User: A histidine sits between the two active-site cysteines of my target, a thiol:disulfide interchange protein. What does a minibinder need in order to fit the surface around it?

Target: MKKWLMGFAGALMVAAGFAQAQNFEEGVHYEVVADEATSKPEIAEFFSFYCVHCYRFEPIAKEIKSEYPDAFKKAHVSFLGPRNMGETMTQAFVVAQKLNKEEEIAAAIFDYNFNKNSMLTSKQDIRNVFIVNGVSGDEFDKAMASFTVRAAASKMDRRASNLGVNATPTFIVNGKYKMLPQGFRDSDNFQEDFSDLAGYLLEK

Starting binder: SKEEERRKKIYEELFKYIIEKASYEYYILYSKIYQFLYEELKENSPEEVLEKLKEEFKEYEGNEDLKKFIKYFEKLIKEYS

Structure prediction before any mutation:
């Protein structure tokens, strides 16, 4: 066979193998929620520390972050929480980000809310979590009092609202594609398939 | 006390059900139910909490997912009576 014909046969085999890997359908596995994509690649998880299934999704979120560390971002929403704690918790999440302790504090807050049977129902409860994770009470107090933290938390909530986020967790890729977990109810490996969808949409 | 232990056991089983069985479409509803259960089962009997839950979430009374949850709660009340 000519060298040219073997090149075409090789391309067909690759295409056939790739086509069998995934079949993601609009309206089943994702939906379009905006006309234009973000200027930079982004996988945004909209979540709450008071969201039961956000806690369940943490291993999946960590896998997505591991595969797409520059694109993956979390955003806290304020519409859940006992005793109007939603906004206070969003501000605390922003503080954890600004102090470069997002992962440590997030893990601790989820643990208190869902493993330790000690739901955080006051600012003081959250403050105590920061203290046991190496953030002084003074540092926490100053950050929580700042207009910068309040403004960033408000912006975080406004973005969720502008994207039509009314449920958590909600994953939105490139500000355009909302991922649909219910599309994977019959999946043999939900975590892998959901993560593959994120990558597919990121490249779309 | 025995009543506190009963409330704690039922709470833990309901949490496990929510985490494992709740439909994805109703995650917000179940986060609100979880918060409600956390607060109410501290001080009130499971029987009283079940009746309060039905009233608090009355707008969802036709929801098949919530109906299954309520049946499970009723089963636990009998099981831990």
């Amino acid at each position: 066979m000519k060298k040219w014909l073997m090149g075409f046969a090789g391309a067909l085999m690759v295409a056939a193998g790739f086509a069998q890997a995934q079949n993601f359908e609009e309206g089943v596995h994702y939906e379009v929620v905006a006309d234009e994509a973000t200027s930079k690649p982004e996988i945004a998880e909209f979540f709450s520390f008071y969201c039961v299934h956000c806690y369940r999704f943490e291993p999946i979120a960590k896998e997505i972050k591991s595969e797409y560390p520059d694109a993956f971002k979390k955003a806290h929403v304020s519409f859940l929480g006992p005793r109007n704690m939603g906004e206070t918790m969003t501000q605390a999440f922003v503080v954890a980000q600004k102090l470069n302790k997002e992962e440590e504090i997030a893990a601790a807050i989820f643990d208190y809310n869902f493993n330790k049977n000690s739901m955080l129902t006051s600012k003081q409860d959250i403050r105590n979590v920061f203290i046991v994770n190496g953030v002084s009470g003074d540092e926490f107090d100053k950050a929580m009092a700042s207009f910068t933290v309040r403004a960033a938390a408000s912006k975080m909530d406004r973005r969720a609202s502008n994207l039509g986020v009314n449920a958590t967790p909600t994953f939105i890729v490139n500000g355009k594609y909302k991922m649909l977990p219910q599309g994977f109810r019959d999946s043999d490996n939900f975590q892998e398939d959901f993560s593959d969808l994120a990558g597919y949409l990121l490249e779309k | 006390s025995k009543e506190e232990e009963r409330r704690k056991k039922i709470y833990e089983e309901l949490f496990k059900y929510i985490i494992e069985k709740a439909s994805y479409e109703y995650y917000i509803l179940y986060s609100k139910i979880y918060q409600f259960l956390y607060e109410e089962l501290k001080e009130n009997s499971p029987e009283e909490v079940l009746e309060k839950l039905k009233e608090e979430f009355k707008e969802y009374e036709g929801n098949e997912d919530l109906k299954k949850f309520i049946k499970y709660f009723e089963k636990l009340i009998k099981e831990y009576s």

Expert: Every structure and binding outcome here is computed rather than measured. The 81-residue binder meets that histidine, target H53, and its surroundings with two helices and their connecting loop.

User: Should I prioritize A22→S + Y34→F when choosing which binders to make?

Expert: Loop residue A22 grazes target H53. In helix 2, Y34 lies against target V52, F114 and M119 and hydrogen-bonds to the N113 backbone. Deprioritize the pair; predicted binding falls sharply. No reliable complex emerges. Losing the tyrosine hydroxyl may matter, but either substitution could be responsible.

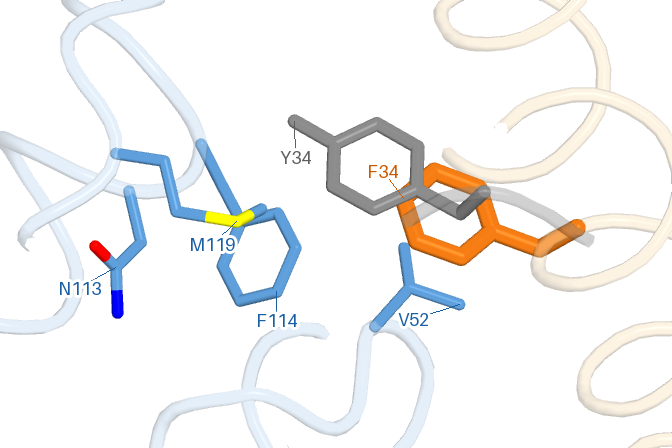
Y34→F, with the old side chain gray, the new one orange, and target V52, N113, F114 and M119 blue. In every panel, a dashed line is a polar contact in that particular model; the description keeps to bonds found in a majority of the models.

User: Characterise the effect of Y34→L alone.

Expert: This replaces the same tyrosine, with its packing and hydrogen bond. Strongly unfavourable: predicted binding suffers, and the binder's placement becomes uncertain. Leucine is hydrophobic, but probably cannot stand in for a ring tipped with a hydroxyl.

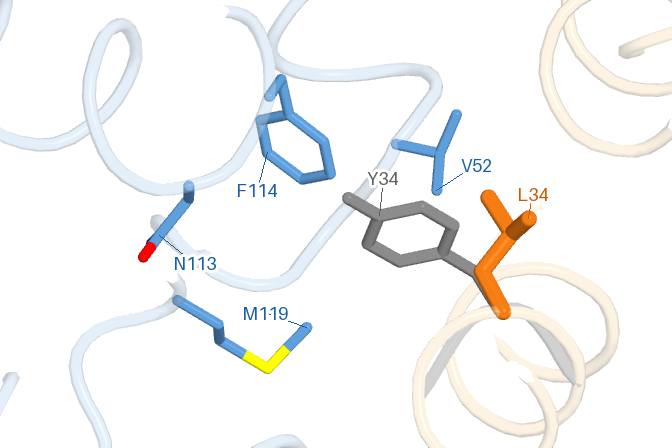
Y34→L, laid onto the earlier pose beside target V52, N113, F114 and M119.

User: If I introduce Y24→L, what happens?

Expert: From the loop, Y24 rests on target F57, P181, Q182 and F190. Predicted binding decreases greatly, with no dependable docking. This patch of aromatic residues and proline may need a broad, flat partner.

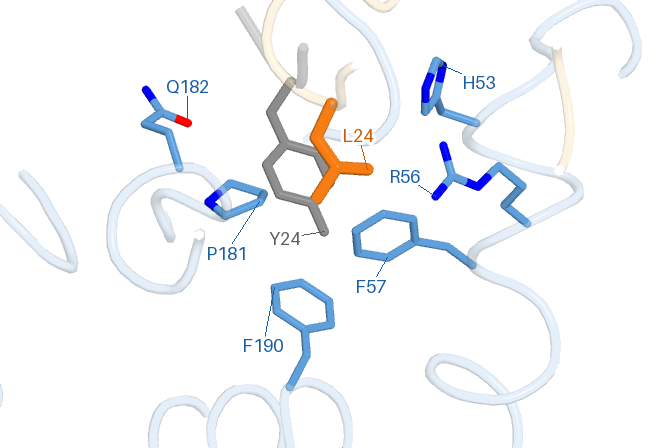
Y24→L with target H53, R56, F57, P181, Q182 and F190.

User: Does Y11→T deserve priority?

Expert: Y11, in helix 1, leans on target N117. Yes; predicted binding rises, and this becomes the working design. T11 makes no lasting contact, while binder Y38 takes up N117 and binder F15, I18 and Y27 each lose some packing. These contacts don't readily explain the gain.

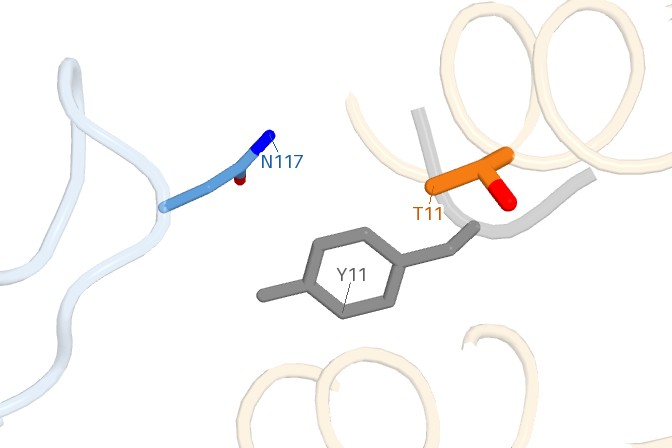
Y11→T near target N117.

User: How would you characterise Y24→V on that background?

Expert: Here Y24 touches target P181 and Q182. Unfavourable: modelled binding suffers. Valine meets target H53 instead, and contacts shift along both helices. Like leucine, it probably lacks the ring's reach.

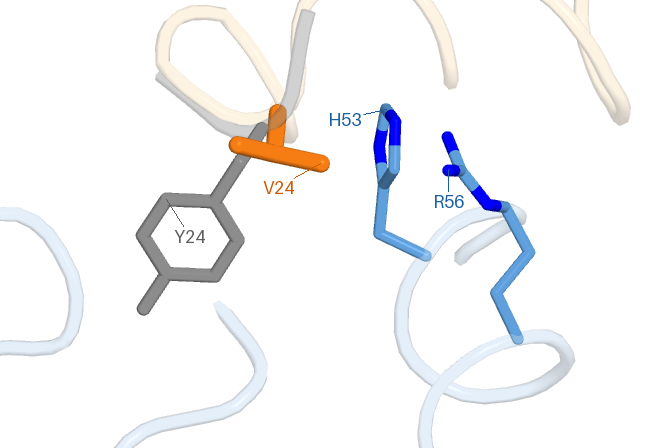
Y24→V near target H53 and R56, with the old binder laid onto the new pose.

User: Suppose I introduce S23→P. What happens?

Expert: S23 sits in the loop without a consistent target contact. Predicted binding decreases steeply, and no trustworthy pose remains. The contacts offer no explanation; proline may restrict the loop in a way this particular sequence cannot accommodate.

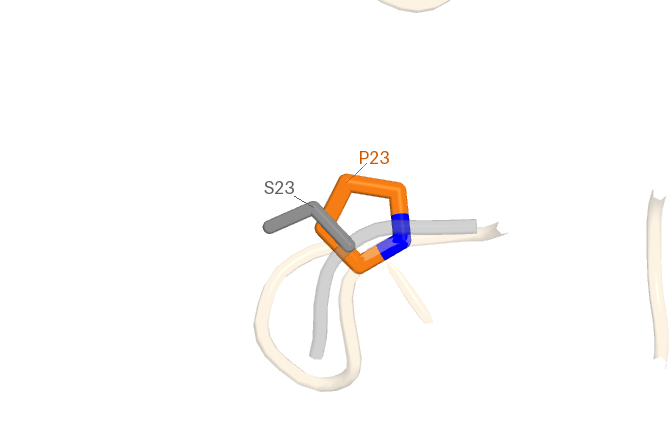
S23→P, laid onto the earlier pose, with no target residue close enough to draw.

User: Should I prioritize Q35→I?

Expert: Q35, in helix 2, lies against target P82 and M119. Yes; binding is predicted to rise, so I35 joins T11 in the working design. Isoleucine keeps those partners and adds target L80 and G81, suggesting that a hydrophobic side chain suits this largely nonpolar patch. Binder I18 also regains target V52.

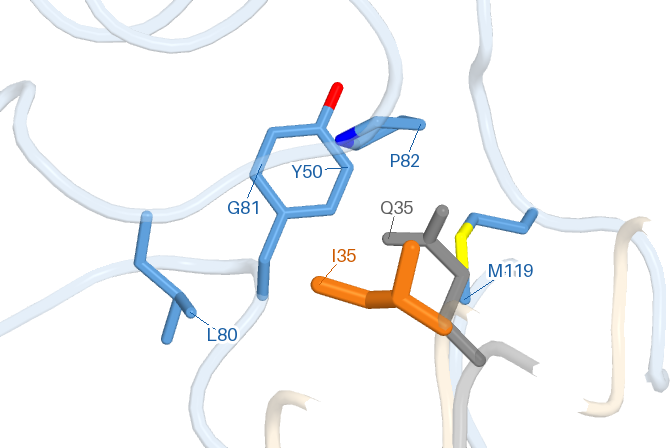
Q35→I with target Y50, L80, G81, P82 and M119.

User: Characterise I19→D + Y27→L.

Expert: I19, in helix 1, touches target Y55 and F114 and has a backbone hydrogen bond to R56. Y27, in helix 2, meets target H53 and T168. Unfavourable: expected binding suffers. D19 forms a salt bridge with target R56 but gives up the aromatic partners, and L27 keeps only H53. The charge pair apparently fails to repay the lost packing, though neither substitution is isolated.

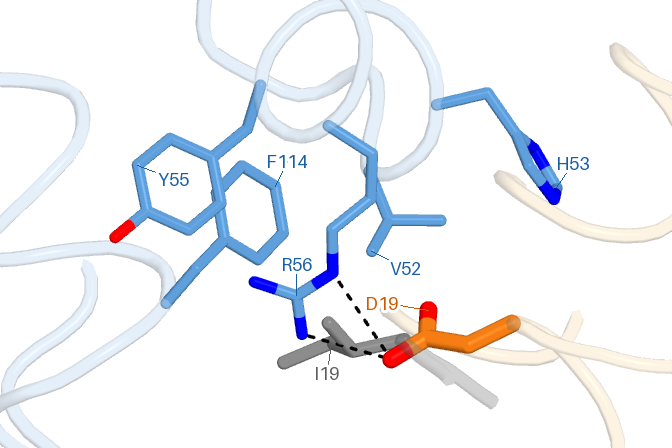
I19→D with target V52, H53, Y55, R56 and F114.

User: What happens if I introduce S31→M?

Expert: S31, in helix 2, hydrogen-bonds to the target's V52 backbone and touches L80. Computed binding decreases drastically, and the binder finds no convincing position. Methionine lacks the hydroxyl and is probably too long for so close an approach.

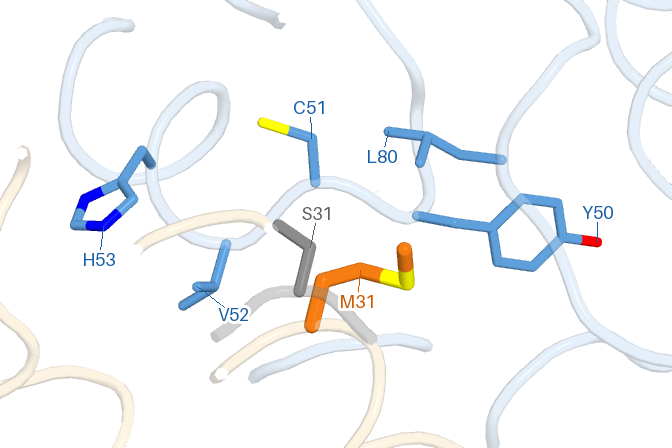
S31→M with target Y50, C51, V52, H53 and L80.

User: Is S31→N one to prioritize?

Expert: It replaces the same serine beside target V52 and L80. No; predicted binding falls a long way. Asparagine touches target C51 and hydrogen-bonds to the backbones of V52, H53 and T168, but binder E39 loses its salt bridge with target R83, and binder F15 and Y38 lose packing. The larger side chain may gain local bonds by disturbing the wider fit.

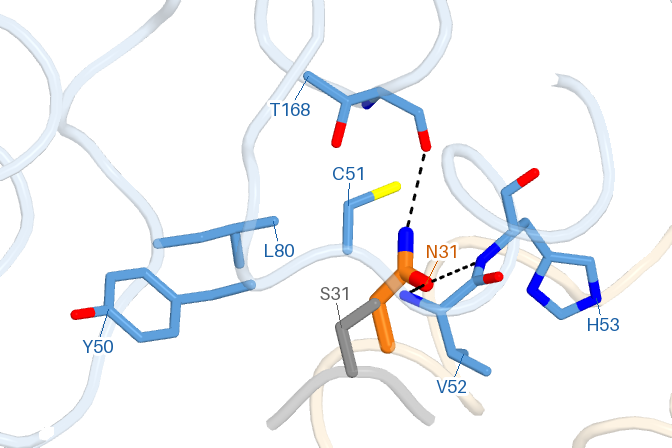
S31→N with target Y50, C51, V52, H53, L80 and T168.

User: Describe the effect of F15→I + I35→T.

Expert: F15, in helix 1, rests on target N117, while I35 covers target L80, G81, P82 and M119. Very unfavourable: predicted binding suffers heavily. I15 only brushes N117, and T35 retains just P82 and M119. Thinner packing at either position, or both, could be the cause.

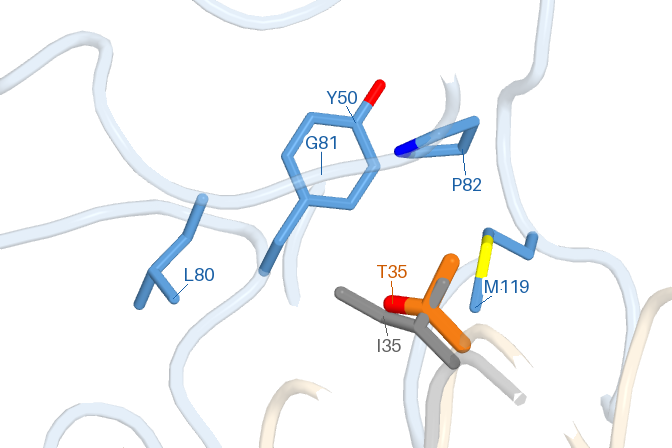
I35→T with target Y50, L80, G81, P82 and M119.

User: And if I introduce I19→L?

Expert: I19 contacts target Y55, F114 and R56. Predicted binding stays about the same, and the working design keeps isoleucine. Leucine preserves the backbone bond to R56 and moves its packing to target V52, plausibly an even hydrophobic trade.

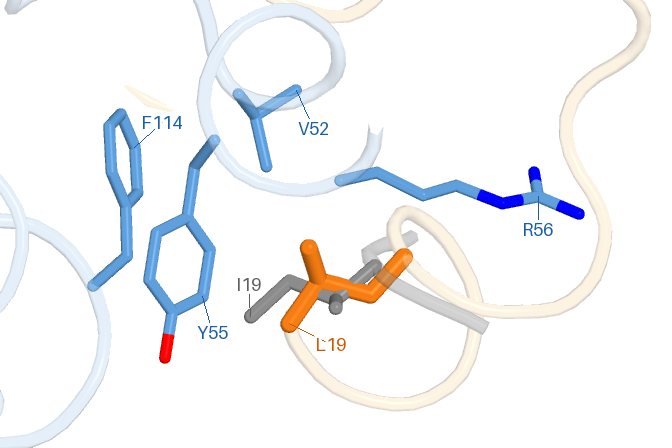
I19→L with target V52, Y55, R56 and F114.

User: Should E20→F + I28→R get priority?

Expert: E20, in helix 1, skims target R56; I28, in helix 2, lightly meets target F79, L80 and T168. No; modelled binding falls. F20 remains marginal, while R28 lies against F79 and hydrogen-bonds to the target's N166 backbone. The added contacts don't account for the decline.

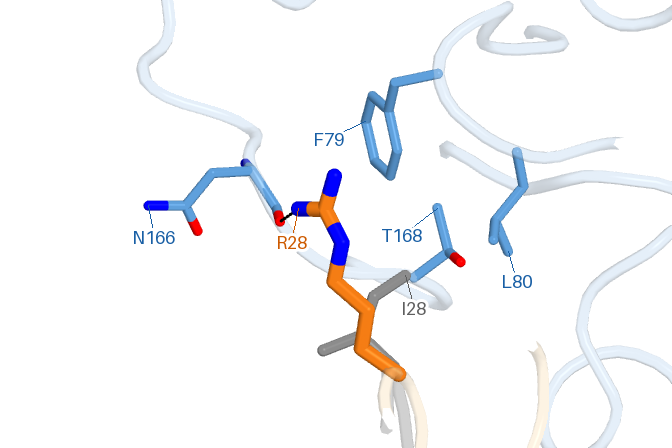
I28→R with target F79, L80, N166 and T168.

User: Characterise I35→R + E39→R.

Expert: I35 sits on target L80, G81, P82 and M119, and E39, a helical turn along, pairs with target R83. Strongly unfavourable: predicted binding suffers, leaving no credible complex. Charge on a nonpolar patch and repulsion from R83 are both plausible causes.

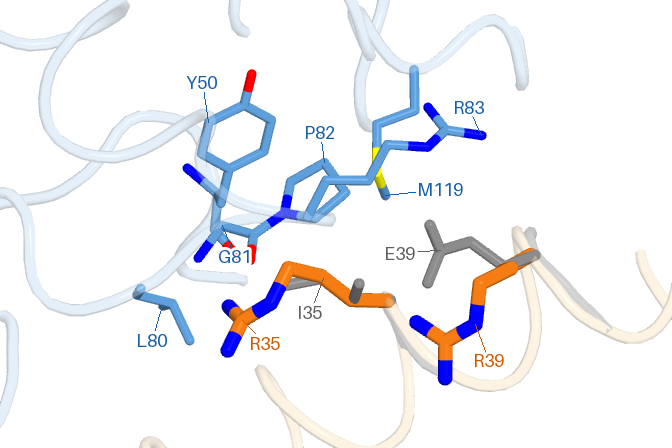
I35→R + E39→R, laid onto the earlier pose beside target Y50, L80, G81, P82, R83 and M119.

User: Suppose I introduce S23→P + Y27→S. What happens?

Expert: S23 now grazes target H53, and Y27 lies against H53 and T168. Predicted binding increases greatly, and both substitutions enter the working design. P23 still makes little contact, but S27 hydrogen-bonds to target H53 and the T168 backbone. Binder Y24 gains a backbone bond to H53, and both touches target P169 and bonds to its backbone. Since proline alone fares badly in an earlier design, the smaller residue at 27 may let a stiffened loop settle, although serine is never tested alone.

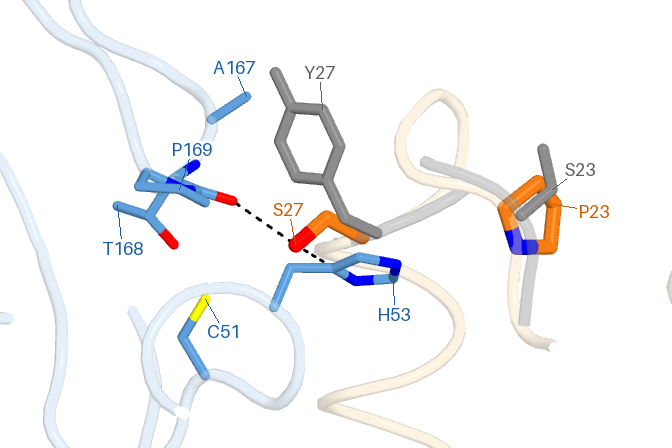
S23→P + Y27→S with target C51, H53, A167, T168 and P169.

User: Should I prioritize Y24→F + I35→T?

Expert: Y24 now nestles among target H53, F57, P169 and P181, and I35 touches target G81, P82 and M119. No particular reason; predicted binding is essentially unchanged, so the working design stands. F24 keeps the ring contacts but loses the bond to P169, and T35 loses G81. The hydroxyl at 24 seems dispensable here, unless the substitutions offset each other.

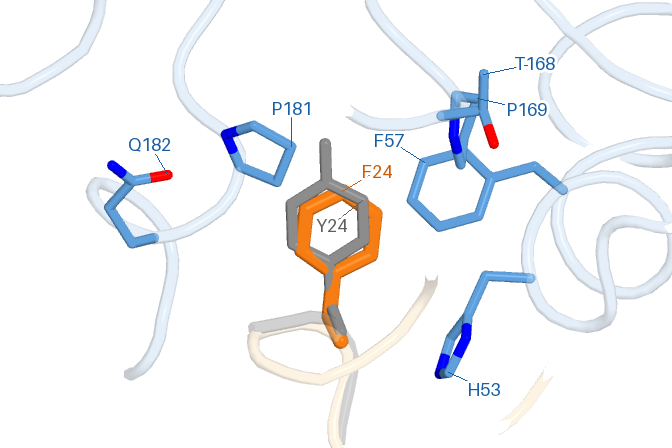
Y24→F with target H53, F57, T168, P169, P181 and Q182.

User: Which design comes out best overall?

Expert: The one carrying Y11→T + S23→P + Y27→S + Q35→I. It has a confidently modelled interface and is predicted to bind far better than the start.

Final binder: SKEEERRKKITEELFKYIIEKAPYEYSILYSKIYIFLYEELKENSPEEVLEKLKEEFKEYEGNEDLKKFIKYFEKLIKEYS

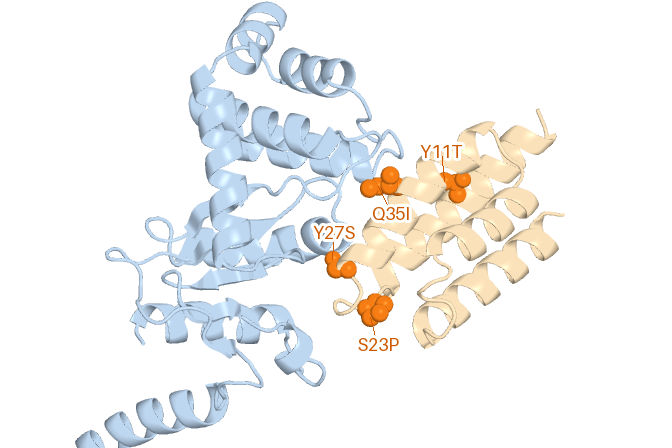
The final complex, with the target pale blue, the binder pale orange, and side chains that differ from the start as orange spheres.

User: What does this target want from a binder?

Expert: The predictions favour small polar side chains at the centre: binder S27 against target H53 and T168, accompanied by proline at binder position 23, and binder S31 against the target's V52 backbone. Aromatic rings flank them. Position 24 takes tyrosine, or apparently phenylalanine, over target F57, P169 and P181, while position 34 favours tyrosine against target V52, F114, M119 and the N113 backbone.

Farther out, they favour isoleucine or leucine at 19, threonine over tyrosine at 11, and glutamate at 39 facing target R83. Isoleucine suits 35, though threonine is tolerated in one pairing. They argue against aliphatic replacements for either ring, larger residues at 31, arginines at 35 and 39 together, and proline at 23 while 27 remains tyrosine. An extra hydrogen bond or salt bridge does not by itself mean better predicted binding.